# Minibinder against a DUF2703 domain-containing protein from Micrarchaeota archaeon

Target sequence: MAKKINIEVRYVDRDTCSRCKKTGENTEKTYRKLKSELEKLGVGVSFKTRKLPLSKLKQSNSVFINGKDLGVLLKEDGGLSVGQSTCYGCSKIMQKPCVCRTYTHKGKRYRYITESMIKEAVMKILRDRIQKMKVQIKIPKKQGKRRA

Starting binder: NEEIELTKEEAKRIIIAAIDFIFMGKKGAKKLHPFVVRTEFDEENNTLSFYVRIGNRKIEIDLKED

Folding the sequences together gives this model.
Amino acid sequence: MAKKINIEVRYVDRDTCSRCKKTGENTEKTYRKLKSELEKLGVGVSFKTRKLPLSKLKQSNSVFINGKDLGVLLKEDGGLSVGQSTCYGCSKIMQKPCVCRTYTHKGKRYRYITESMIKEAVMKILRDRIQKMKVQIKIPKKQGKRRA
Amino acid sequence: NEEIELTKEEAKRIIIAAIDFIFMGKKGAKKLHPFVVRTEFDEENNTLSFYVRIGNRKIEIDLKED
Repeated sequence: MAKKINIEVRYVDRDTCSRCKKTGENTEKTYRKLKSELEKLGVGVSFKTRKLPLSKLKQSNSVFINGKDLGVLLKEDGGLSVGQSTCYGCSKIMQKPCVCRTYTHKGKRYRYITESMIKEAVMKILRDRIQKMKVQIKIPKKQGKRRA
Repeated sequence: NEEIELTKEEAKRIIIAAIDFIFMGKKGAKKLHPFVVRTEFDEENNTLSFYVRIGNRKIEIDLKED
């Protein structure tokens, strides 16, 4: 297996922050659904989580795939933009007003990353990989030859 | 007998469409032929093969990474 897909969820807190909890659940569920299909294509898949210090709150509620932020991966081709909104859980932890990431995908706003966003990011990686591969087309022999 | 002429780019588009259908499961999207019959991954040679049906013919599209 020459290449693999590493999926990493990043969060500051999953106990108080419902966004991070939901993102984590969606990502793990998508990983489980995709793992066997990707392995059939010769692609290894890993899933892990990474807890961040409070100083990195702006990177909370995110998914990185092969080290790249999903919000960057899908910005141009996937119709995804990253925003922010007031975040009660983080504000309570920090004891001051805080904002957390939101995601606008195909005109709809989400406070978490959806399975569809993760599938789209994986599909983009596969498309880019396929474009770089060498292709050979083998067409079977026609029906039997004609005589006379 | 109609000749099947596929460019490298057309073959890649067929493969990408097949994978997209598997992963995205788009409902309401028109699923056009060709139809992917089977995939195989040869780990020793690092070759991914798609066996695709177009009309009455089966063709093999092999993808290889360096």

All structures and binding changes here are computed predictions, and none has been confirmed by measurement.

## The binder's helix and neighbouring strands

Trial 1 combines F23I and N46D, and the modelled interaction gets stronger. In the binder's helix, F23 lies against the target's L34, E37, L38 and L126, while the smaller I23 keeps L34 and L38 and reaches K119. On strand 2, D46 gains a salt bridge to the target's K3. Either swap could be responsible, and both carry forward into the parent, the best design so far.

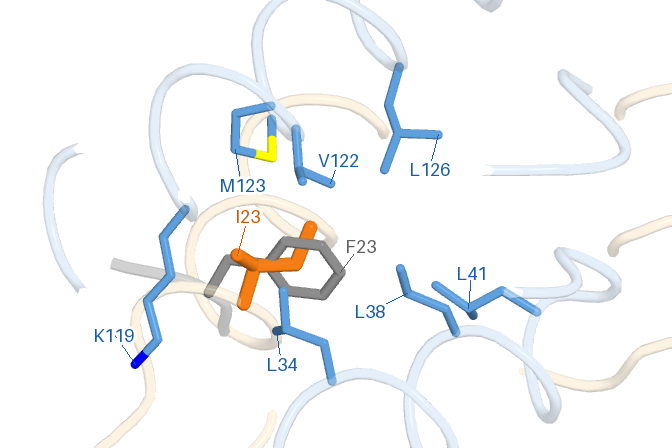
F23I near target L34, L38 and K119, with the old side chain gray, the new one orange and target residues blue. In every panel, a dashed line is a polar contact in that particular model; some don't hold up in repeat predictions, and the text doesn't count them.

Trial 2, E9D with I23V, is predicted to be neutral, so the parent stays. V23 trades the target's L38 for M123, and D9 gives up a marginal contact with the target's Q131. Either branched hydrophobic residue seems to suit position 23.

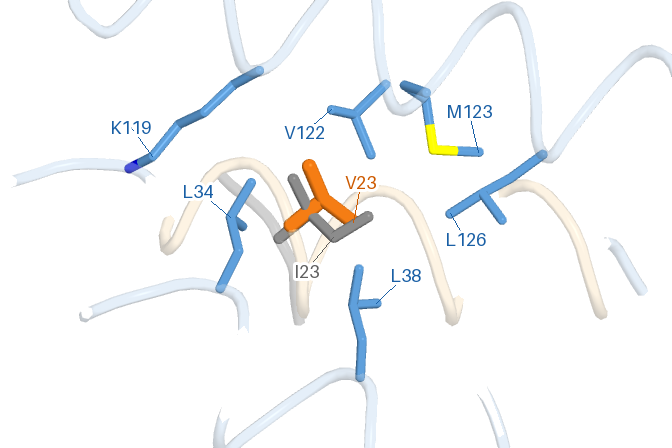
I23V with target L34, L38, K119 and M123.

In trial 3, I15Y and I61V underperform the parent in silico by a wide margin. Y15 keeps the helix's contact with the target's I130 and adds a hydrogen bond to the backbone of target L41, while V61 meets target I137. However, the binder shifts, and its I19 and F41 both lose target L41. The bulky tyrosine may be displacing its neighbours.

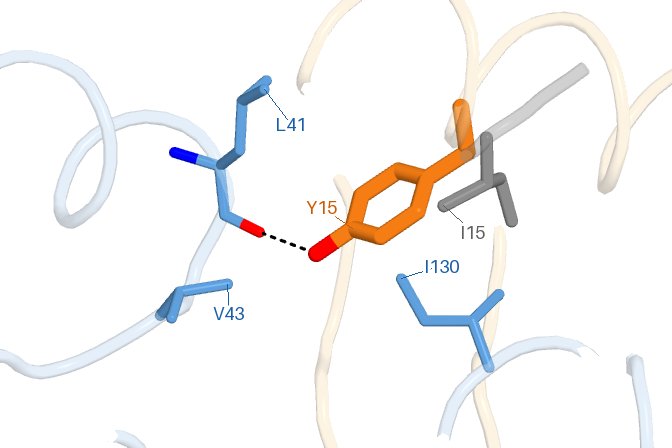
I15Y with target L41, V43 and I130.

Trial 4 pairs I15L with E60Q and is predicted to be deleterious. Q60, on strand 3, keeps the backbone hydrogen bond and packing with the target's K138, whereas L15 loses the target's I130. That points to the shape of isoleucine at 15, although removing a negative charge beside a lysine could also contribute.

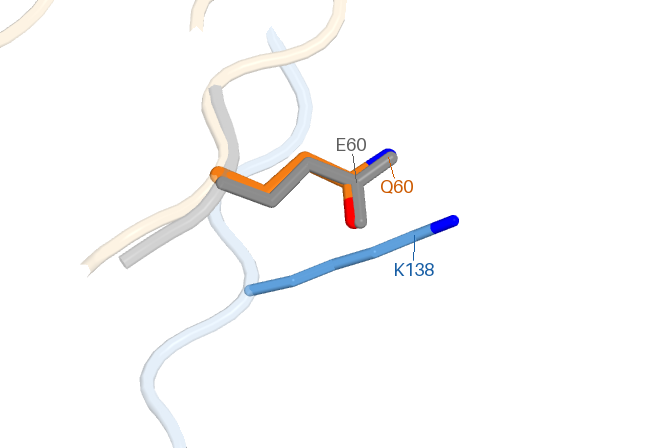
E60Q beside target K138.

## The binder's N-terminal loop

With E2M and E9D in trial 5, the modelled interaction is essentially unchanged. Neither new side chain holds a steady contact with the target, and binder L6 slips off target I137 at no apparent cost.

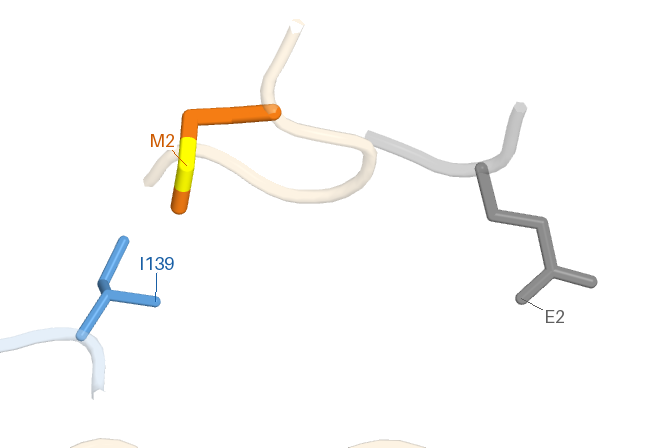
E2M near target I139, with the old binder laid onto the new pose.

Trial 6 brings I4E and L6F, which perform on a par with the parent in silico. E4 drops a faint contact with the target's I139, and F6 only grazes target I137, where leucine rested. This loop seems to contribute little.

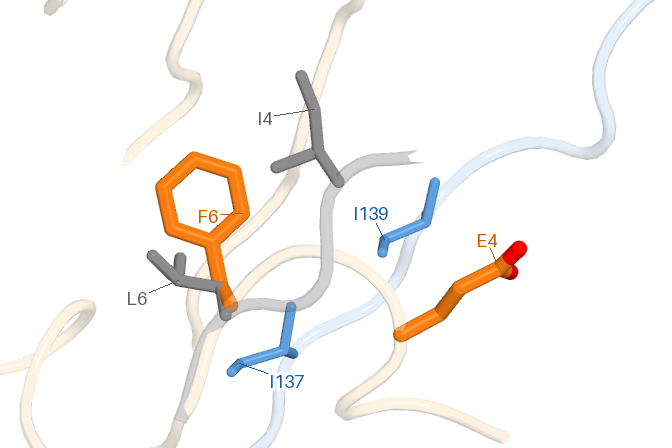
L6F and I4E with target I137 and I139.

## The sheet face and C-terminal tail

Trial 7 introduces F41N and E65D, and the modelled interaction gets weaker. On strand 1, binder F41 covers the target's L41 and G42, but the small, polar N41 reaches only G42. In the tail, D65 keeps the salt bridge to target R129 but loses target M1 and M133. Binder I15 also leaves target I130, so several losses could explain the result.

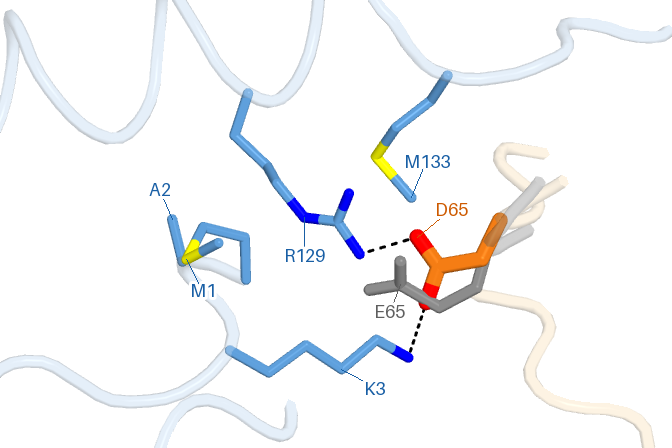
E65D with target M1, R129 and M133.

N1S and F41L, in trial 8, are predicted to be neutral. Binder residue 1 has no steady target contact in either form, and the new leucine keeps both the target's L41 and G42. Position 41 appears to need a hydrophobic side chain, though not necessarily a ring.

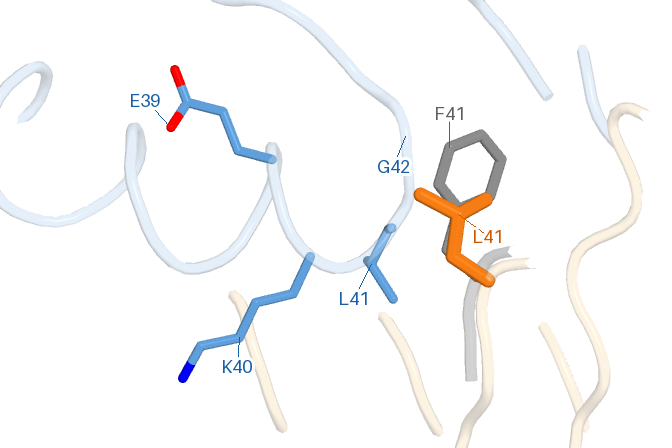
F41L beside target L41 and G42.

Trial 9, K30L with L48F, is predicted to be strongly deleterious. No reliable complex emerges, so the new contacts are unknown. In the parent, K30 makes no steady contact with the target, while L48 on strand 2 rests against target L41. A phenylalanine there may crowd the interface or the binder's own core.

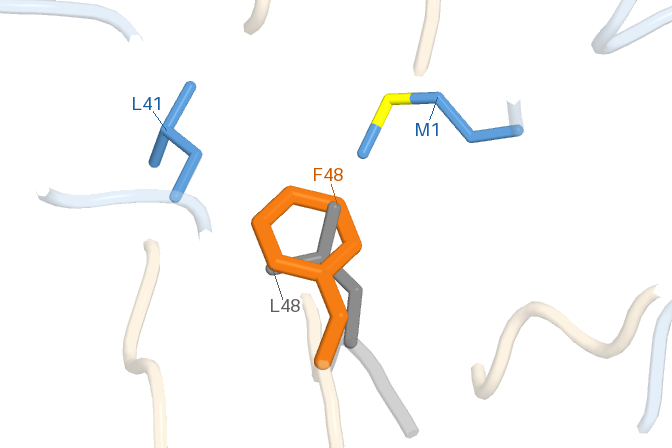
L48F with target M1 and L41.

In trial 10, I19L and L63D make the modelled interaction much weaker, and the binder's placement is uncertain. The parent's I19 sits against target L41 and M123, and its L63 against target I130 and M133. Putting a carboxylate among those nonpolar residues is a plausible cause, though the altered branching at 19 may matter too.

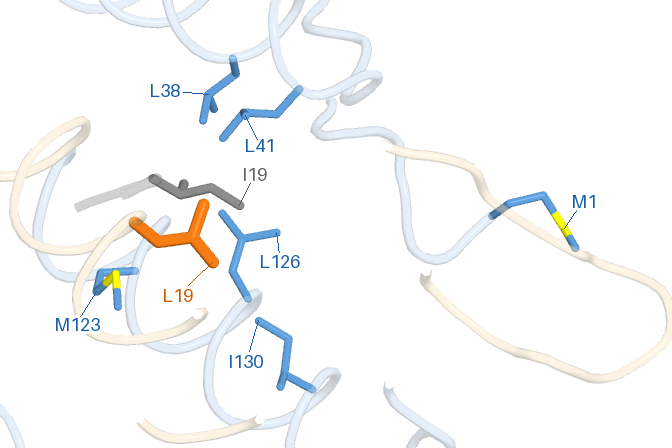
I19L with target L41, M123 and I130.

Trial 11 tests I61N and K64W, which heavily underperform in silico and yield no trustworthy pose. The parent's I61 only brushes target V135 and Q136, and K64 bonds to target K134 through its backbone. These contacts do not readily explain the drop. A polar residue at 61 might unsettle the strand that pairs with the target.

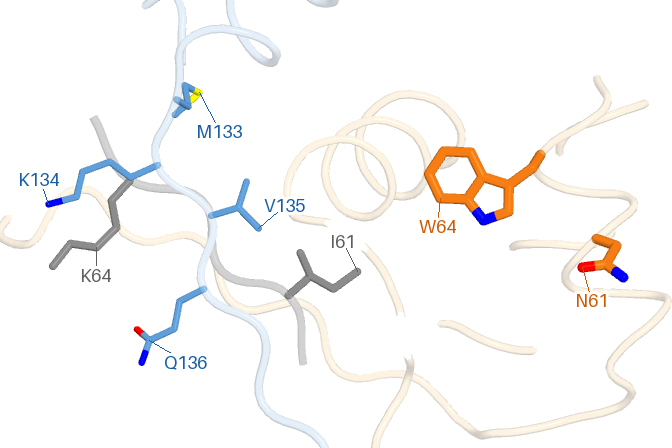
K64W and I61N near target M133, K134, V135 and Q136, with the variant laid onto the earlier design's pose.

## Along the helix face

Trial 12, I19V with E65S, leaves the modelled interaction about the same. V19 keeps the target's L41 and M123 and adds L126. S65 loses the salt bridge to target R129 and most of its packing. Unless the two effects cancel, that bridge is dispensable, which makes F41N the likelier cause of the loss in trial 7.

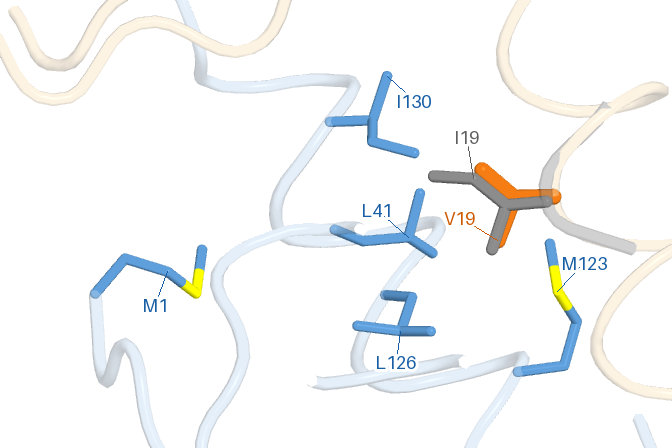
I19V with target L41, M123 and L126.

K12A and D20W in trial 13 are predicted to be deleterious. Binder K12 lies along the target's I130, Q131 and V135 and hydrogen-bonds to the backbones of Q131 and M133. Alanine can do almost none of this, retaining just a light touch on I130. W20 still contacts target M123, as D20 does, so the missing lysine is the more evident loss.

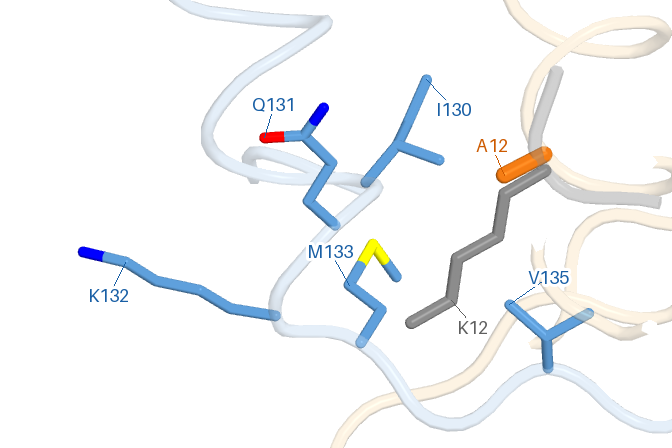
K12A with target I130, Q131, M133 and V135.

Trial 14 makes the swaps A11V and I22E, and the modelled interaction gets far weaker. V11 keeps target I137 and adds V135, but binder L6 and I15 lose their contacts with target I137 and I130. E22 replaces packing against the target's E37 with a negative charge close to that glutamate. Repulsion is a likely cause, perhaps compounded by extra bulk at 11.

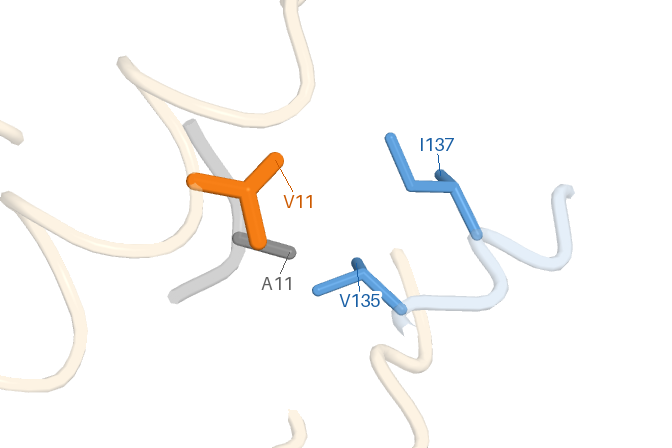
A11V with target V135 and I137.

For trial 15, K12S and I61S, the prediction is strongly deleterious, with no dependable binding pose. Serine is probably too short to reproduce K12's hydrogen bonds to the target backbone, and it again makes position 61 polar. Both positions have appeared in losing pairs before, so the blame cannot be divided.

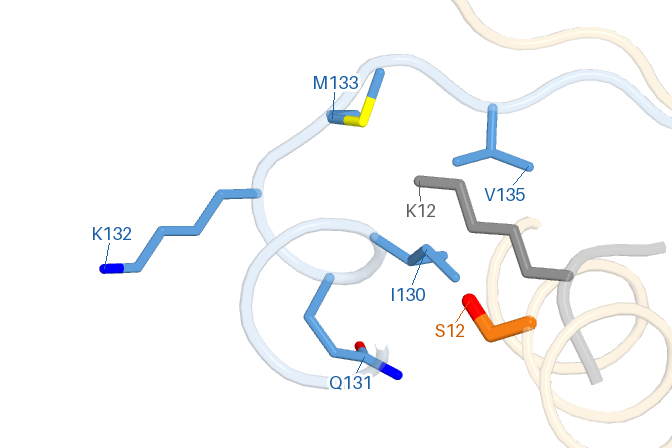
K12S with target I130, Q131, M133 and V135.

## The tail, strand 2 and the helix

Trial 16 combines D46Q and D66W and outperforms the parent in silico. Q46 gives up the salt bridge to target K3. At the binder's C-terminus, D66 touches only target K134, whereas W66 settles among target K4, L126, R129 and M133. That site suits a large ring, offering nonpolar side chains and the long stems of lysine and arginine. The binder shifts, with I16 gaining target Q131, I22 gaining target L41, and E60 losing its backbone bond to target K138. Both swaps enter the new parent.

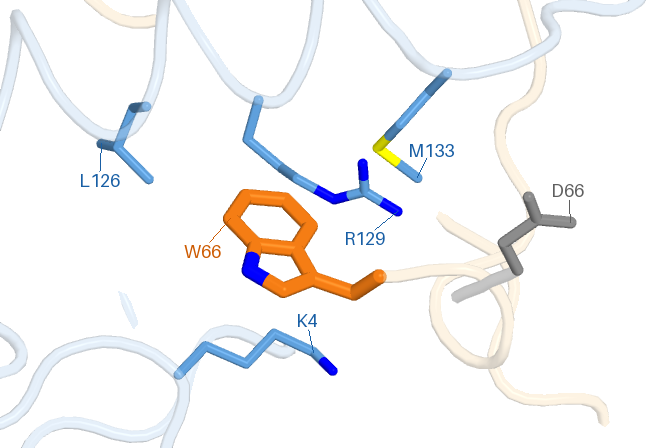
D66W with target K4, L126, R129 and M133, with the old binder laid onto the new pose.

Against this parent, L6D and I19V in trial 17 are predicted to be neutral. D6 loses the target's I137, further evidence that the N-terminal loop matters little. V19 keeps target M123, so valine is again tolerated there.

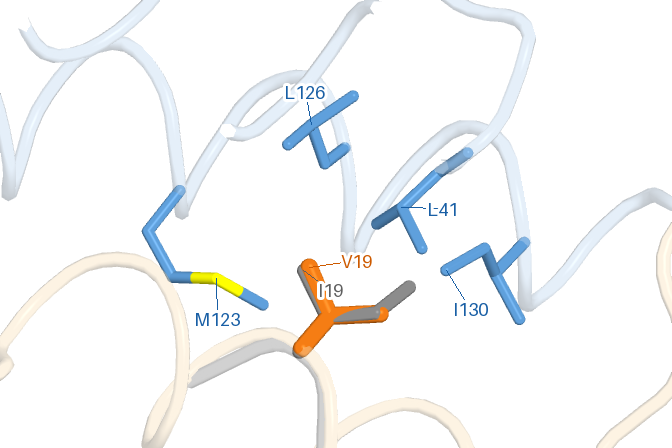
I19V with target L41, M123 and L126.

Trial 18, I4V with Q46D, matches the parent in silico. Binder residue 4 has no steady contact either way, and D46 restores the salt bridge to target K3. The pose moves, bringing back the backbone bonds from binder E60 to target K138 and from binder D62 to target Q136. Since reversing the swap at 46 changes so little, D66W probably accounts for the gain in trial 16.

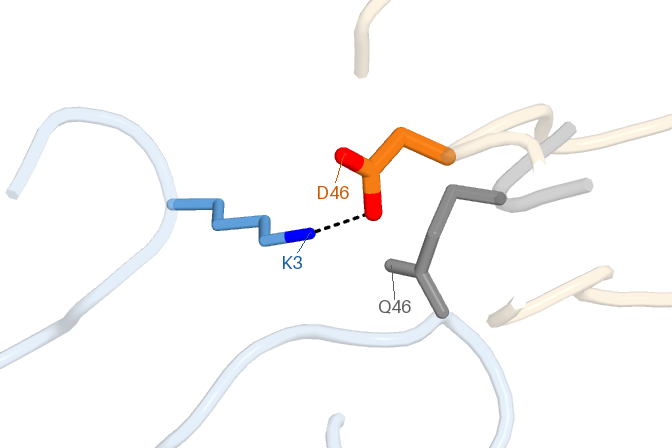
Q46D beside target K3.

Trial 19 pairs K12R with I15Y, and the modelled interaction gets much weaker, leaving no credible pose to inspect. The swaps disturb both K12's bonds to the backbone of target Q131 and M133 and I15's contact with target I130. Tyrosine at 15 also features in the large loss of trial 3, so arginine cannot be judged separately.

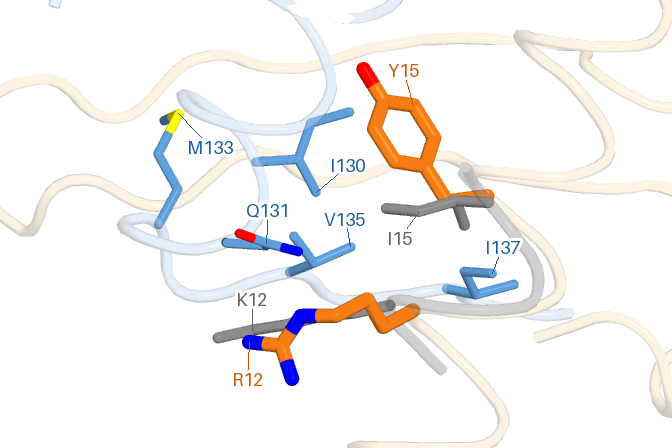
K12R and I15Y with target I130, Q131, M133 and V135.

## The resulting interface

The best design comes from trial 16 and carries F23I, N46Q and D66W relative to the start. It far outperforms the starting binder in silico, and its interface is predicted with confidence.

Final binder: NEEIELTKEEAKRIIIAAIDFIIMGKKGAKKLHPFVVRTEFDEENQTLSFYVRIGNRKIEIDLKEW

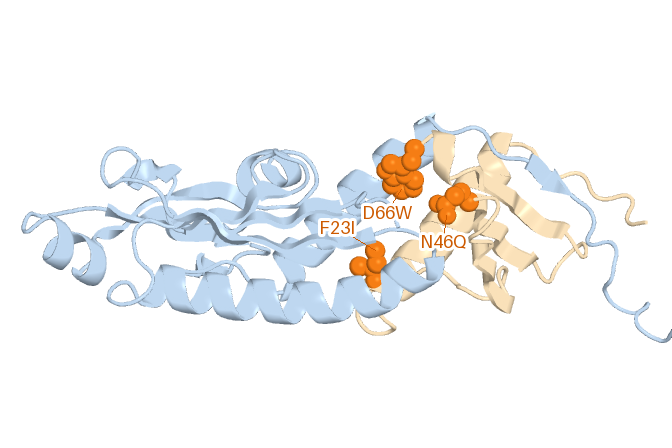
The whole final complex, with the target pale blue, the binder pale orange and side chains that differ from the start as orange spheres.

## What this target wants from a binder

The predictions favor a helix with compact, branched hydrophobic side chains against the target's helices: isoleucine at 15 on target I130, isoleucine or valine at 19 and 23 on target M123 and L34, and a nonpolar residue at 22 beside target E37. They also favor lysine at 12, which reaches the backbone of target Q131 and M133. On the sheet, phenylalanine or leucine at 41 and leucine at 48 cover target L41. Strand 3 pairs with target Q136 and K138, with isoleucine preferred at 61. In the tail, the models support keeping leucine at 63 and placing tryptophan at 66, against target K4, L126, R129 and M133.

The N-terminal loop and the salt bridges from 46 and 65 appear to matter little. Because swaps come in pairs, the warnings are inferences: avoid extra bulk at 15 and 48, short side chains at 12, polar residues at 41, 61 and 63, and a negative charge at 22.